The target is a PIN-like domain-containing protein from Anaerobutyricum hallii. Its site is mostly helical, mixing charged side chains with serines and small hydrophobic patches. The binder is an 89-residue, three-helix miniprotein. All structures and binding effects here are computed, not measured.

Target sequence: MINYLIDSENIGTKWISYLDENIEELDKAFLFYTDASKSISCKELSVLFSFIHQLETIHCQNGTANALDFQLVSYLGYLIRMDTKSTYCILSKDKGYDVVVNFWKEKGIHIYRCEKFIEELELKQIQDVSKLKENSPATNLDFVKNILPVPVPAKKKNLLPPLGSLLSLKKNNPTLKRITEIVQCTASSNEVKALFHSSFGKKQGAKYYQKIEKHLRKYYNEV

Starting design, the first lead: MSEKERQEEEVELYEEQIEGLGELIEFLKKIGADEEDIRKLRRLRRRMLRILRIAKKRPLPKPLNVEFVNSQEKADELYLEVRRRRARQ

Modelled complex:
């Protein structure tokens, strides 16, 4: 579980896209704002609705310079007292918080500051995913893959009976085409099960999987 | 079948598909897949979750049904592309 503390005067509305990508169901977010804080656009608001139930807003008193920062850090201490096992993340580009982060790290608290916000680049990358492999030259992405060696599961050795007969599906059936692609592109029966769950739901996915499970285990050498 | 029963079946299916995508993301983490690919799948799952929350309160407008289906298909295609790239290595 991560508790996010958001310095909205420092980072504006960039926390919205950051949390949209990173927030999980048990996480909480605490938005610290003043009367001088920036407005949220309609586009940003539509994104925010997906995690708004995890968001608490804290109106900070206006005051001297750093008034928001002092109130944020004060509230951080309160939250840590209530739950010392959670992780705490300060969303701000202000390195001044690093003194606070180090103070709590020395006391055994899982805490960090995040300063990288890549909202617009991430949206563009999602739209470009289908294009990258067709025309991409060797890139930093290929270099990263070489630094982080990930075992590729062994290729299949055995033949698989025609899936159409096993599933009682016609050759032209779009479901059979999709199942065939899943089986050809994966390396284990557990992956196939998860993809059937994702593609068809738990009930229908389980029905298809049960019909071919034994043949998949032989196909992937998992017997 | 009533409109309420159809809505409840749609919500159940969408919950199951989101759960299945969660399992795929965990699998990629276990095999040490590229963080870029994992983040893209999480974003698609998050978009699907946003639509699911609307579906729990009211029958989905058709554009939101289409957006959910497209996001689910895009997530499965991305997962399979990650696996194809790794199979070639």

## Mutant 1

Binder Gln17 hydrogen-bonds to the backbone of target Ser198 and Ser199, while Gly20 grazes target Ala194, His197 and Ser198. Would p.Gln17His + p.Gly20Leu be predicted to mature affinity?

Result: No, predicted affinity erodes sharply, with no reliable binding mode. Histidine may lose the hydrogen bonds, and leucine may crowd the target helix.

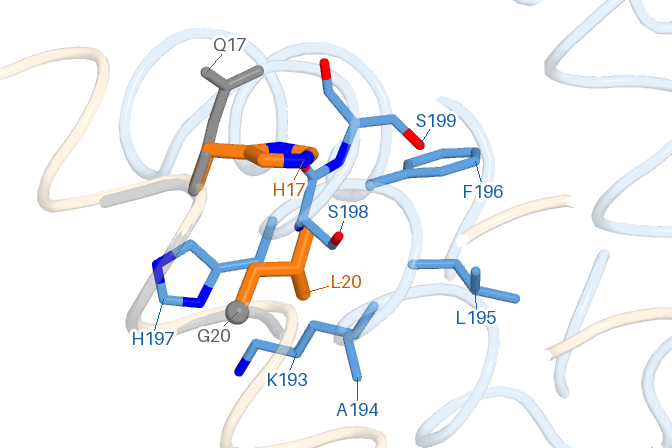
p.Gln17His + p.Gly20Leu overlaid on the lead's pose near target Ala194 and Ser198, with old side chains gray, new ones orange and target residues blue. Throughout, dashed lines are the polar contacts of just the one model drawn; some don't hold up in repeat predictions, and the text doesn't count them.

## Mutant 2

Binder Leu13 brushes target Phe200 and Gly201; Leu24 rests against target Ala194 and Leu195. Is modelled binding gained or reduced with p.Leu13Asn + p.Leu24Lys?

Result: Greatly reduced in the model, which cannot place the binder reliably. Lysine's charge probably suits that hydrophobic patch poorly.

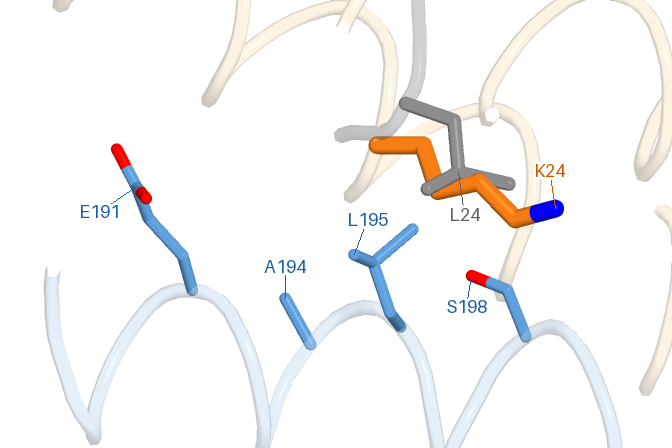
p.Leu24Lys beside target Ala194 and Leu195.

## Mutant 3

Binder Asp76 bonds with target Arg178, Ser198 and Ser199, and Gln72 with target Ser198's backbone; Ile31 and Arg85 lack steady contacts. What verdict would you give p.Ile31Arg + p.Gln72Glu + p.Asp76Pro + p.Arg85Gln?

Result: Unfavourable; predicted binding plunges and docking is uncertain. Proline removes a polar anchor and may distort helix 3.

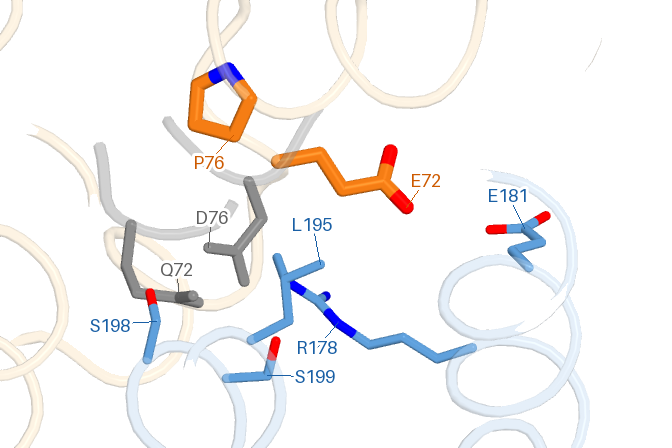
p.Asp76Pro + p.Gln72Glu overlaid near target Arg178, Ser198 and Ser199.

## Mutant 4

Binder Glu16 hydrogen-bonds to target His197 and Lys202, and Leu80 meets target Cys185; Gly32 and Lys40 have no steady partners. Should p.Glu16Thr + p.Gly32Tyr + p.Lys40Val + p.Leu80Tyr mature affinity?

Result: No, computed affinity falls steeply, without a dependable complex. Threonine may miss glutamate's hydrogen bonding, or tyrosine may be too bulky at 80.

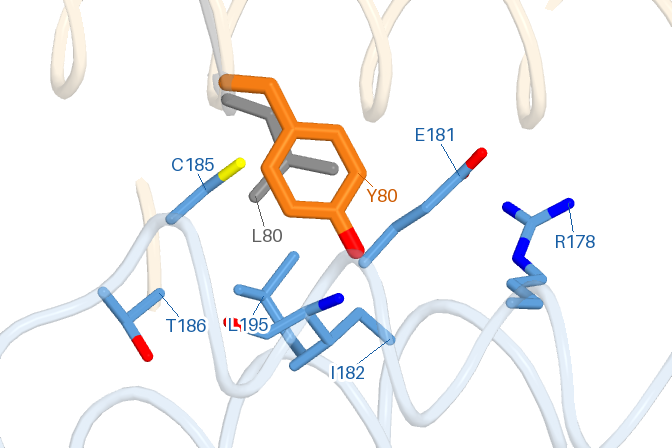
p.Leu80Tyr overlaid near target Ile182 and Cys185.

## Mutant 5

Binder Glu16 lies against target Gly201 and Lys202, and Asp76 pairs with target Arg178; Lys40 and Ala87 lack lasting contacts. Is binding gained or reduced with p.Glu16Gln + p.Lys40Tyr + p.Asp76Tyr + p.Ala87Trp?

Result: Predicted binding is much reduced, and the arrangement unresolved. An aromatic ring probably cannot reproduce aspartate's compact polar network.

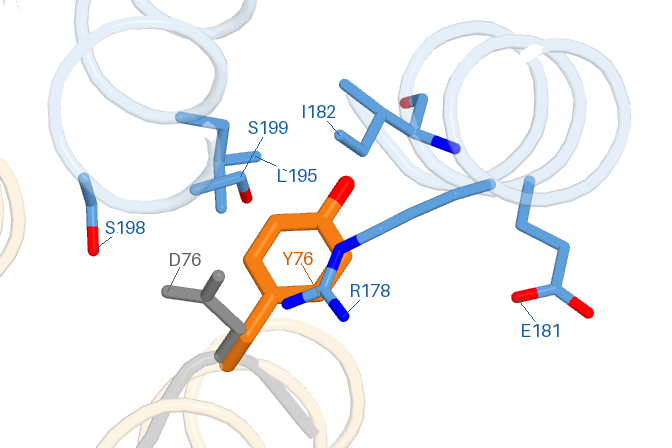
p.Asp76Tyr overlaid near target Arg178, Ser198 and Ser199.

## Mutant 6

Binder Leu49 skims target Glu25, and Arg83 forms a salt bridge with target Glu191. What is your verdict on p.Leu49Asn + p.Arg83Met?

Result: Unfavourable; modelled binding drops heavily, with no trustworthy placement. Losing the salt bridge is a plausible cause, since methionine is uncharged.

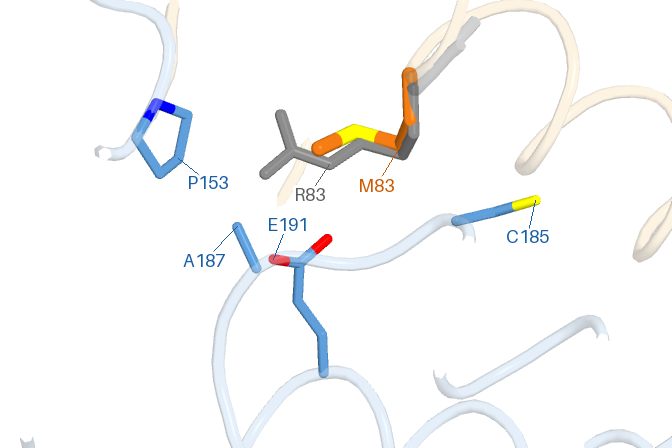
p.Arg83Met overlaid near target Cys185 and Glu191.

## Mutant 7

Binder Leu13 grazes target Phe200, Asp76 and Arg83 pair with target Arg178 and Glu191 respectively, and Gln89 has no steady partner. Would p.Leu13Ile + p.Asp76Ile + p.Arg83Tyr + p.Gln89Asp count as affinity-maturing?

Result: No, expected affinity erodes badly and no clear pose emerges, perhaps because helix 3 forfeits both salt bridges.

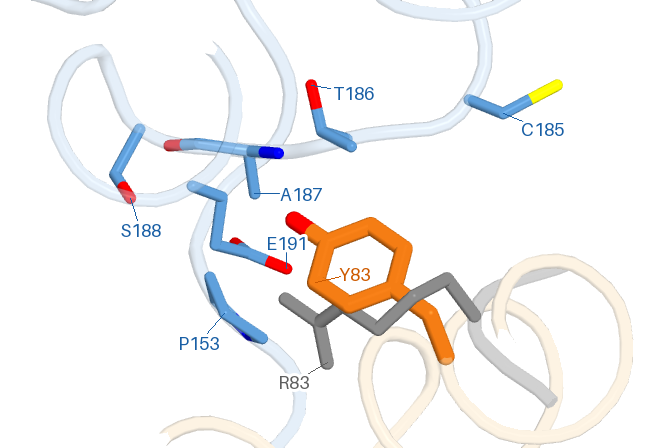
p.Arg83Tyr overlaid near target Cys185 and Glu191.

## Mutant 8

Binder Gly20 and Glu73 lightly touch target Ala194 and Arg178 respectively, Arg83 pairs with target Glu191, and Ala87 lacks steady contact. Does p.Gly20Lys + p.Glu73Lys + p.Arg83Glu + p.Ala87Arg raise or reduce binding?

Result: Computed binding is severely reduced, the docking unreliable. Glutamate at 83 likely repels target Glu191, and lysine may not fit at 20.

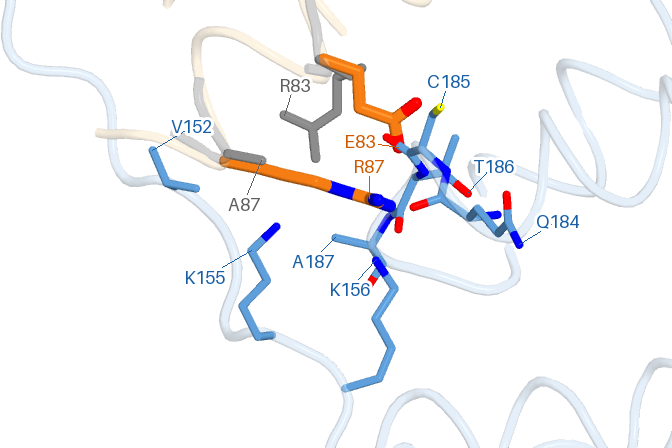
p.Arg83Glu + p.Ala87Arg overlaid near target Cys185 and Thr186.

## Mutant 9

Binder Gly20 sits close to target Ala194, and Phe27 leans on target Glu191. How would you judge p.Gly20Leu + p.Phe27Arg?

Result: Unfavourable; predicted binding goes far down, with no settled pose. Arginine could in principle pair with target Glu191, but leucine may hold the helices apart.

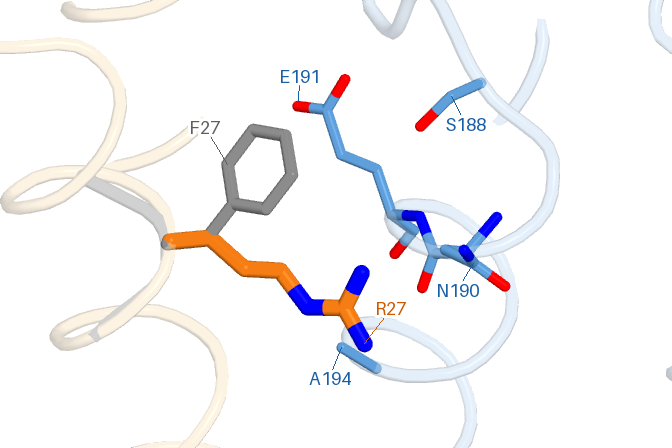
p.Phe27Arg overlaid near target Asn190, Glu191 and Ala194.

## Mutant 10

Binder Glu16 bonds to target Lys202's backbone, Leu24 meets target Leu195, Glu73 brushes target Arg178, and Ala87 has no regular partner. Would p.Glu16His + p.Leu24Phe + p.Glu73Asp + p.Ala87Asp mature affinity?

Result: No, modelled affinity erodes greatly, leaving the interface undefined. Rigid rings at 16 and 24 may fit poorly.

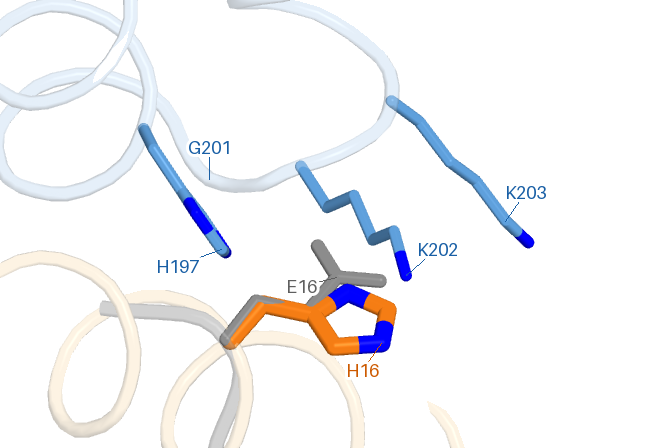
p.Glu16His overlaid near target His197, Gly201 and Lys202.

## Mutant 11

Binder Gly20 skims target Ser198, Phe27 contacts target Glu191, and Arg53 engages target Ser50 and His53; Ala87 makes no stable contact. Is binding gained or reduced with p.Gly20Met + p.Phe27Lys + p.Arg53His + p.Ala87Ile?

Result: Strongly reduced in the prediction, with uncertain placement. Every mutant enlarging Gly20 fares badly, suggesting limited room, though none changes it alone.

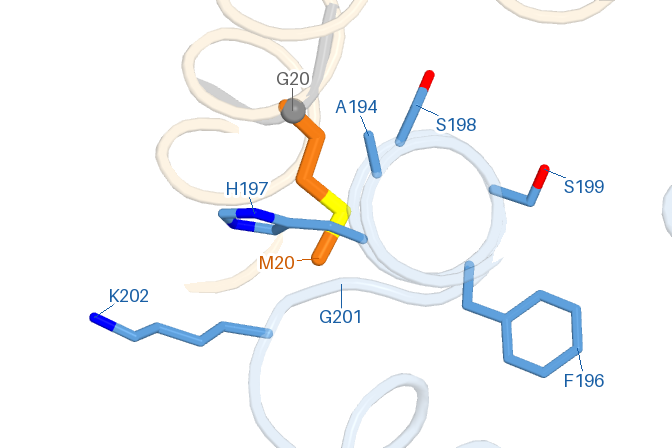
p.Gly20Met overlaid near target Ala194, His197 and Ser198.

## Mutant 12

Binder Glu12 pairs with target Lys203 and Gln72 bonds to target Ser198; Arg39 and Glu73 graze target Glu21 and Arg178 respectively. What verdict fits p.Glu12Lys + p.Arg39Glu + p.Gln72Lys + p.Glu73Lys?

Result: Unfavourable; predicted binding goes down, though less drastically, and the pose is doubtful. The new lysines may repel target Lys203 and Arg178.

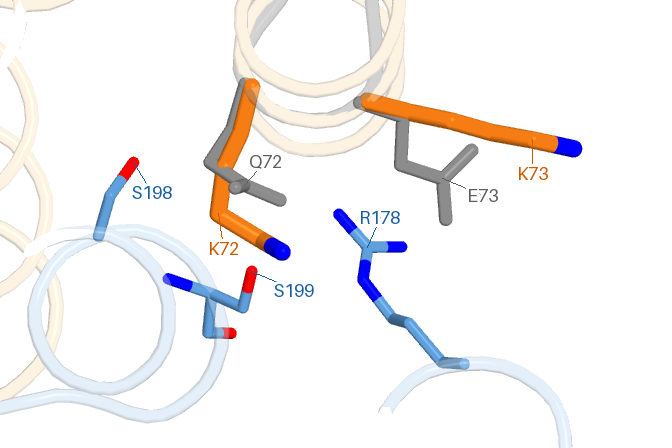
p.Gln72Lys + p.Glu73Lys overlaid near target Arg178 and Ser198.

## Mutant 13

Binder Tyr79 hydrogen-bonds to target Glu191 and presses against target Leu195. Arg46 brushes target Asp20, while Glu36 and Arg85 lack steady contacts. Is p.Glu36Leu + p.Arg46Glu + p.Tyr79Gln + p.Arg85Lys affinity-maturing?

Result: No, computed affinity declines sharply, without a credible pose. Likely causes include losing tyrosine's ring and placing an acid near target Asp20.

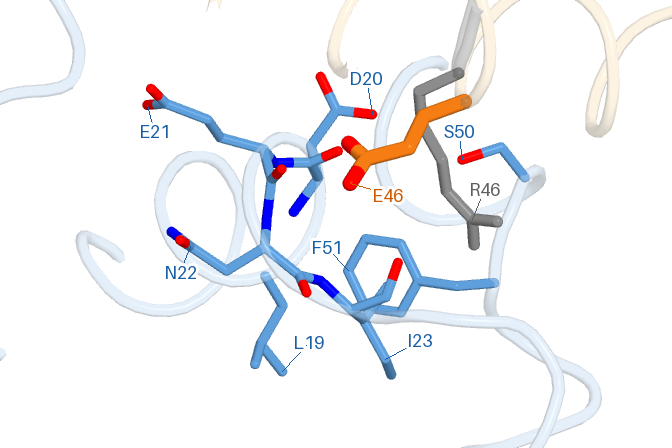
p.Arg46Glu overlaid near target Asp20, Ile23 and Ser50.

## Mutant 14

Binder Glu35 and Lys40, on helix 2, make no persistent target contact. Is binding gained or reduced with p.Glu35Asp + p.Lys40Glu?

Result: Neither; predicted binding is about unchanged, presumably because both positions stay outside the interface. The pose shifts, and binder Arg50 stops resting against target Ser50. The starting design remains the current lead.

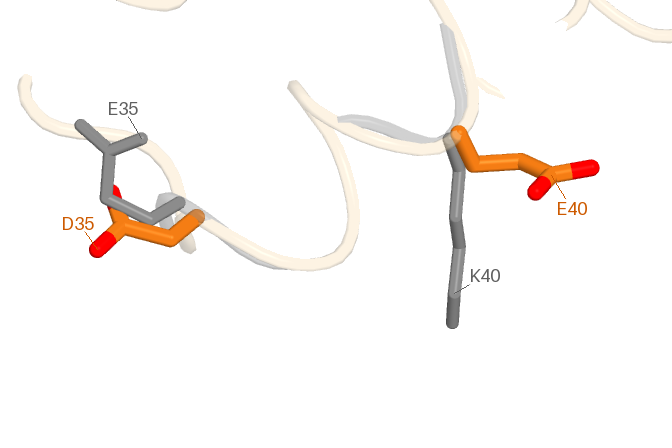
p.Glu35Asp + p.Lys40Glu, with the old binder laid onto the new pose and no target residue near enough to draw.

## Mutant 15

On binder helix 3, Glu73 only brushes target Arg178, and Glu77 has no steady partner. What verdict would you give p.Glu73Met + p.Glu77Asn?

Result: Favourable; predicted binding rises greatly, and this becomes the current lead. Asn77 hydrogen-bonds to target Arg178, which Met73 touches lightly. The pose shifts: binder Leu24 gains contact with target Ser198, Asp76 loses its salt bridge, and Arg83 keeps its salt bridge but loses close packing against target Glu191. The new hydrogen bond and reseating may explain the gain, though neither mutation is tested alone.

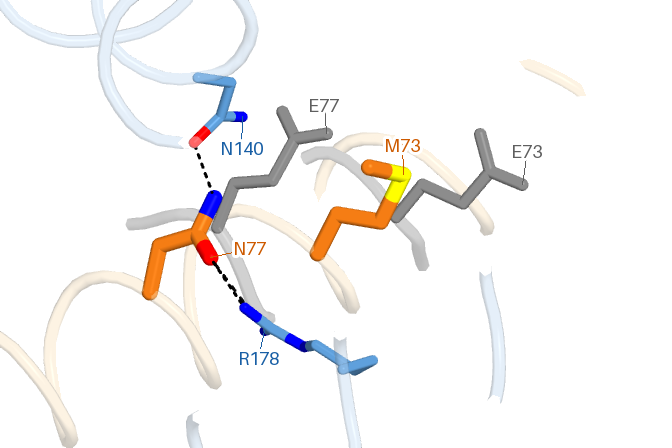
p.Glu73Met + p.Glu77Asn beside target Asn140 and Arg178.

## Mutant 16

In the current lead, Leu80 nestles against target Glu181 and Ile182, and Arg83 pairs with target Glu191. Would p.Leu80Met + p.Arg83Ser mature affinity?

Result: No, modelled affinity erodes, so the lead stands. Met80 contacts target Ile182, Cys185 and Leu195, but Ser83 merely grazes target Glu191. In the shifted pose, binder Arg84 also loses its salt bridge to target Glu181. These losses apparently outweigh bridges gained from binder Arg42 and Asp76 to target Glu24 and Arg178.

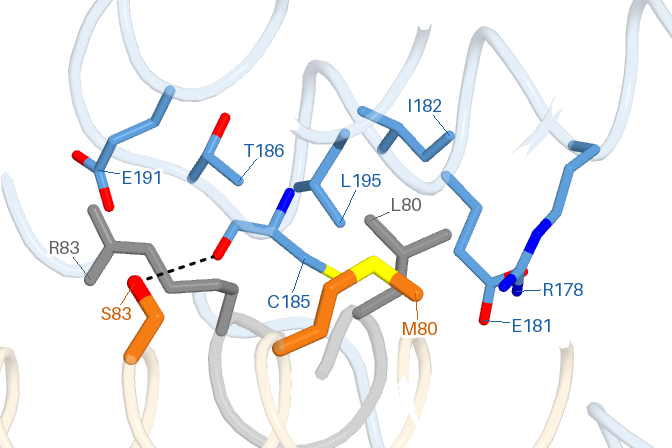
p.Leu80Met + p.Arg83Ser beside target Ile182, Cys185 and Glu191.

## Mutant 17

Binder Glu16 engages target His197, Gly201 and Lys202, whereas Ile31, Leu64 and Val69 lack steady contacts. Is binding gained or reduced with p.Glu16Asp + p.Ile31Met + p.Leu64Ile + p.Val69Glu?

Result: Gained in the prediction, making this the current lead. Asp16 preserves glutamate's contacts, Ile64 settles against target Phe49, Met31 skims target Glu191, and Glu69 has no steady partner. Binder Glu19 gains a salt bridge to target Lys202, while Leu24 loses contact with target Ser198. The added hydrophobic contact and charge pair may both help, but no single mutation can be credited.

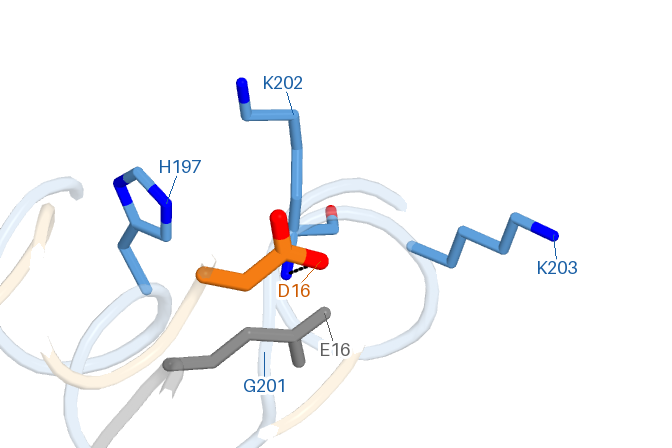
p.Glu16Asp beside target His197, Gly201 and Lys202.

## What this target wants

The best design is mutant 17, predicted to bind far better than the start. It carries p.Glu16Asp + p.Ile31Met + p.Leu64Ile + p.Val69Glu + p.Glu73Met + p.Glu77Asn.

Final sequence: MSEKERQEEEVELYEDQIEGLGELIEFLKKMGADEEDIRKLRRLRRRMLRILRIAKKRPLPKPINVEFENSQMKADNLYLEVRRRRARQ

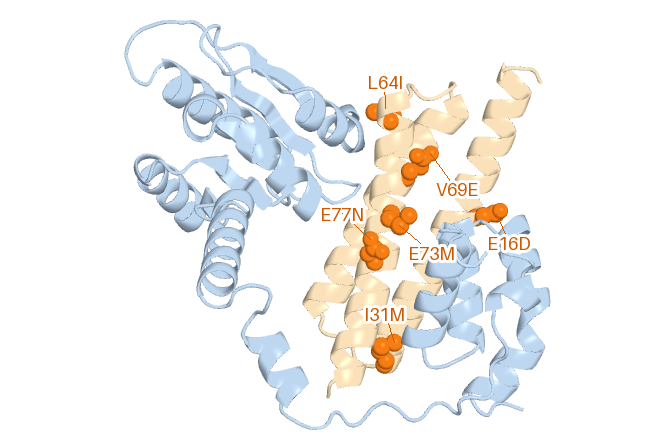
The final complex, with the target pale blue, the binder pale orange and side chains that differ from the start as orange spheres.

On binder helix 1, the predictions favour acids at 12, 16 and 19 facing target Lys202 and Lys203, glutamine at 17 for backbone hydrogen bonds, glycine at 20, and hydrophobic Leu24 and Phe27 around target Ala194. Helix 2 offers arginines to target Asp20, Glu21 and Glu24.

On helix 3, they favour Ile64 against target Phe49 and polar Gln72, Asp76 and Asn77 along target Ser198, Ser199 and Arg178. Binder Tyr79 and Leu80 cover target Leu195 and Ile182, while binder Arg83 and Arg84 pair with target Glu191 and Glu181.

The predictions disfavour bulk at binder position 20, positive charge at 24 or 27, proline or large hydrophobic residues at 76, and losing arginine at 83. Because every mutant combines mutations, each positional preference remains an inference.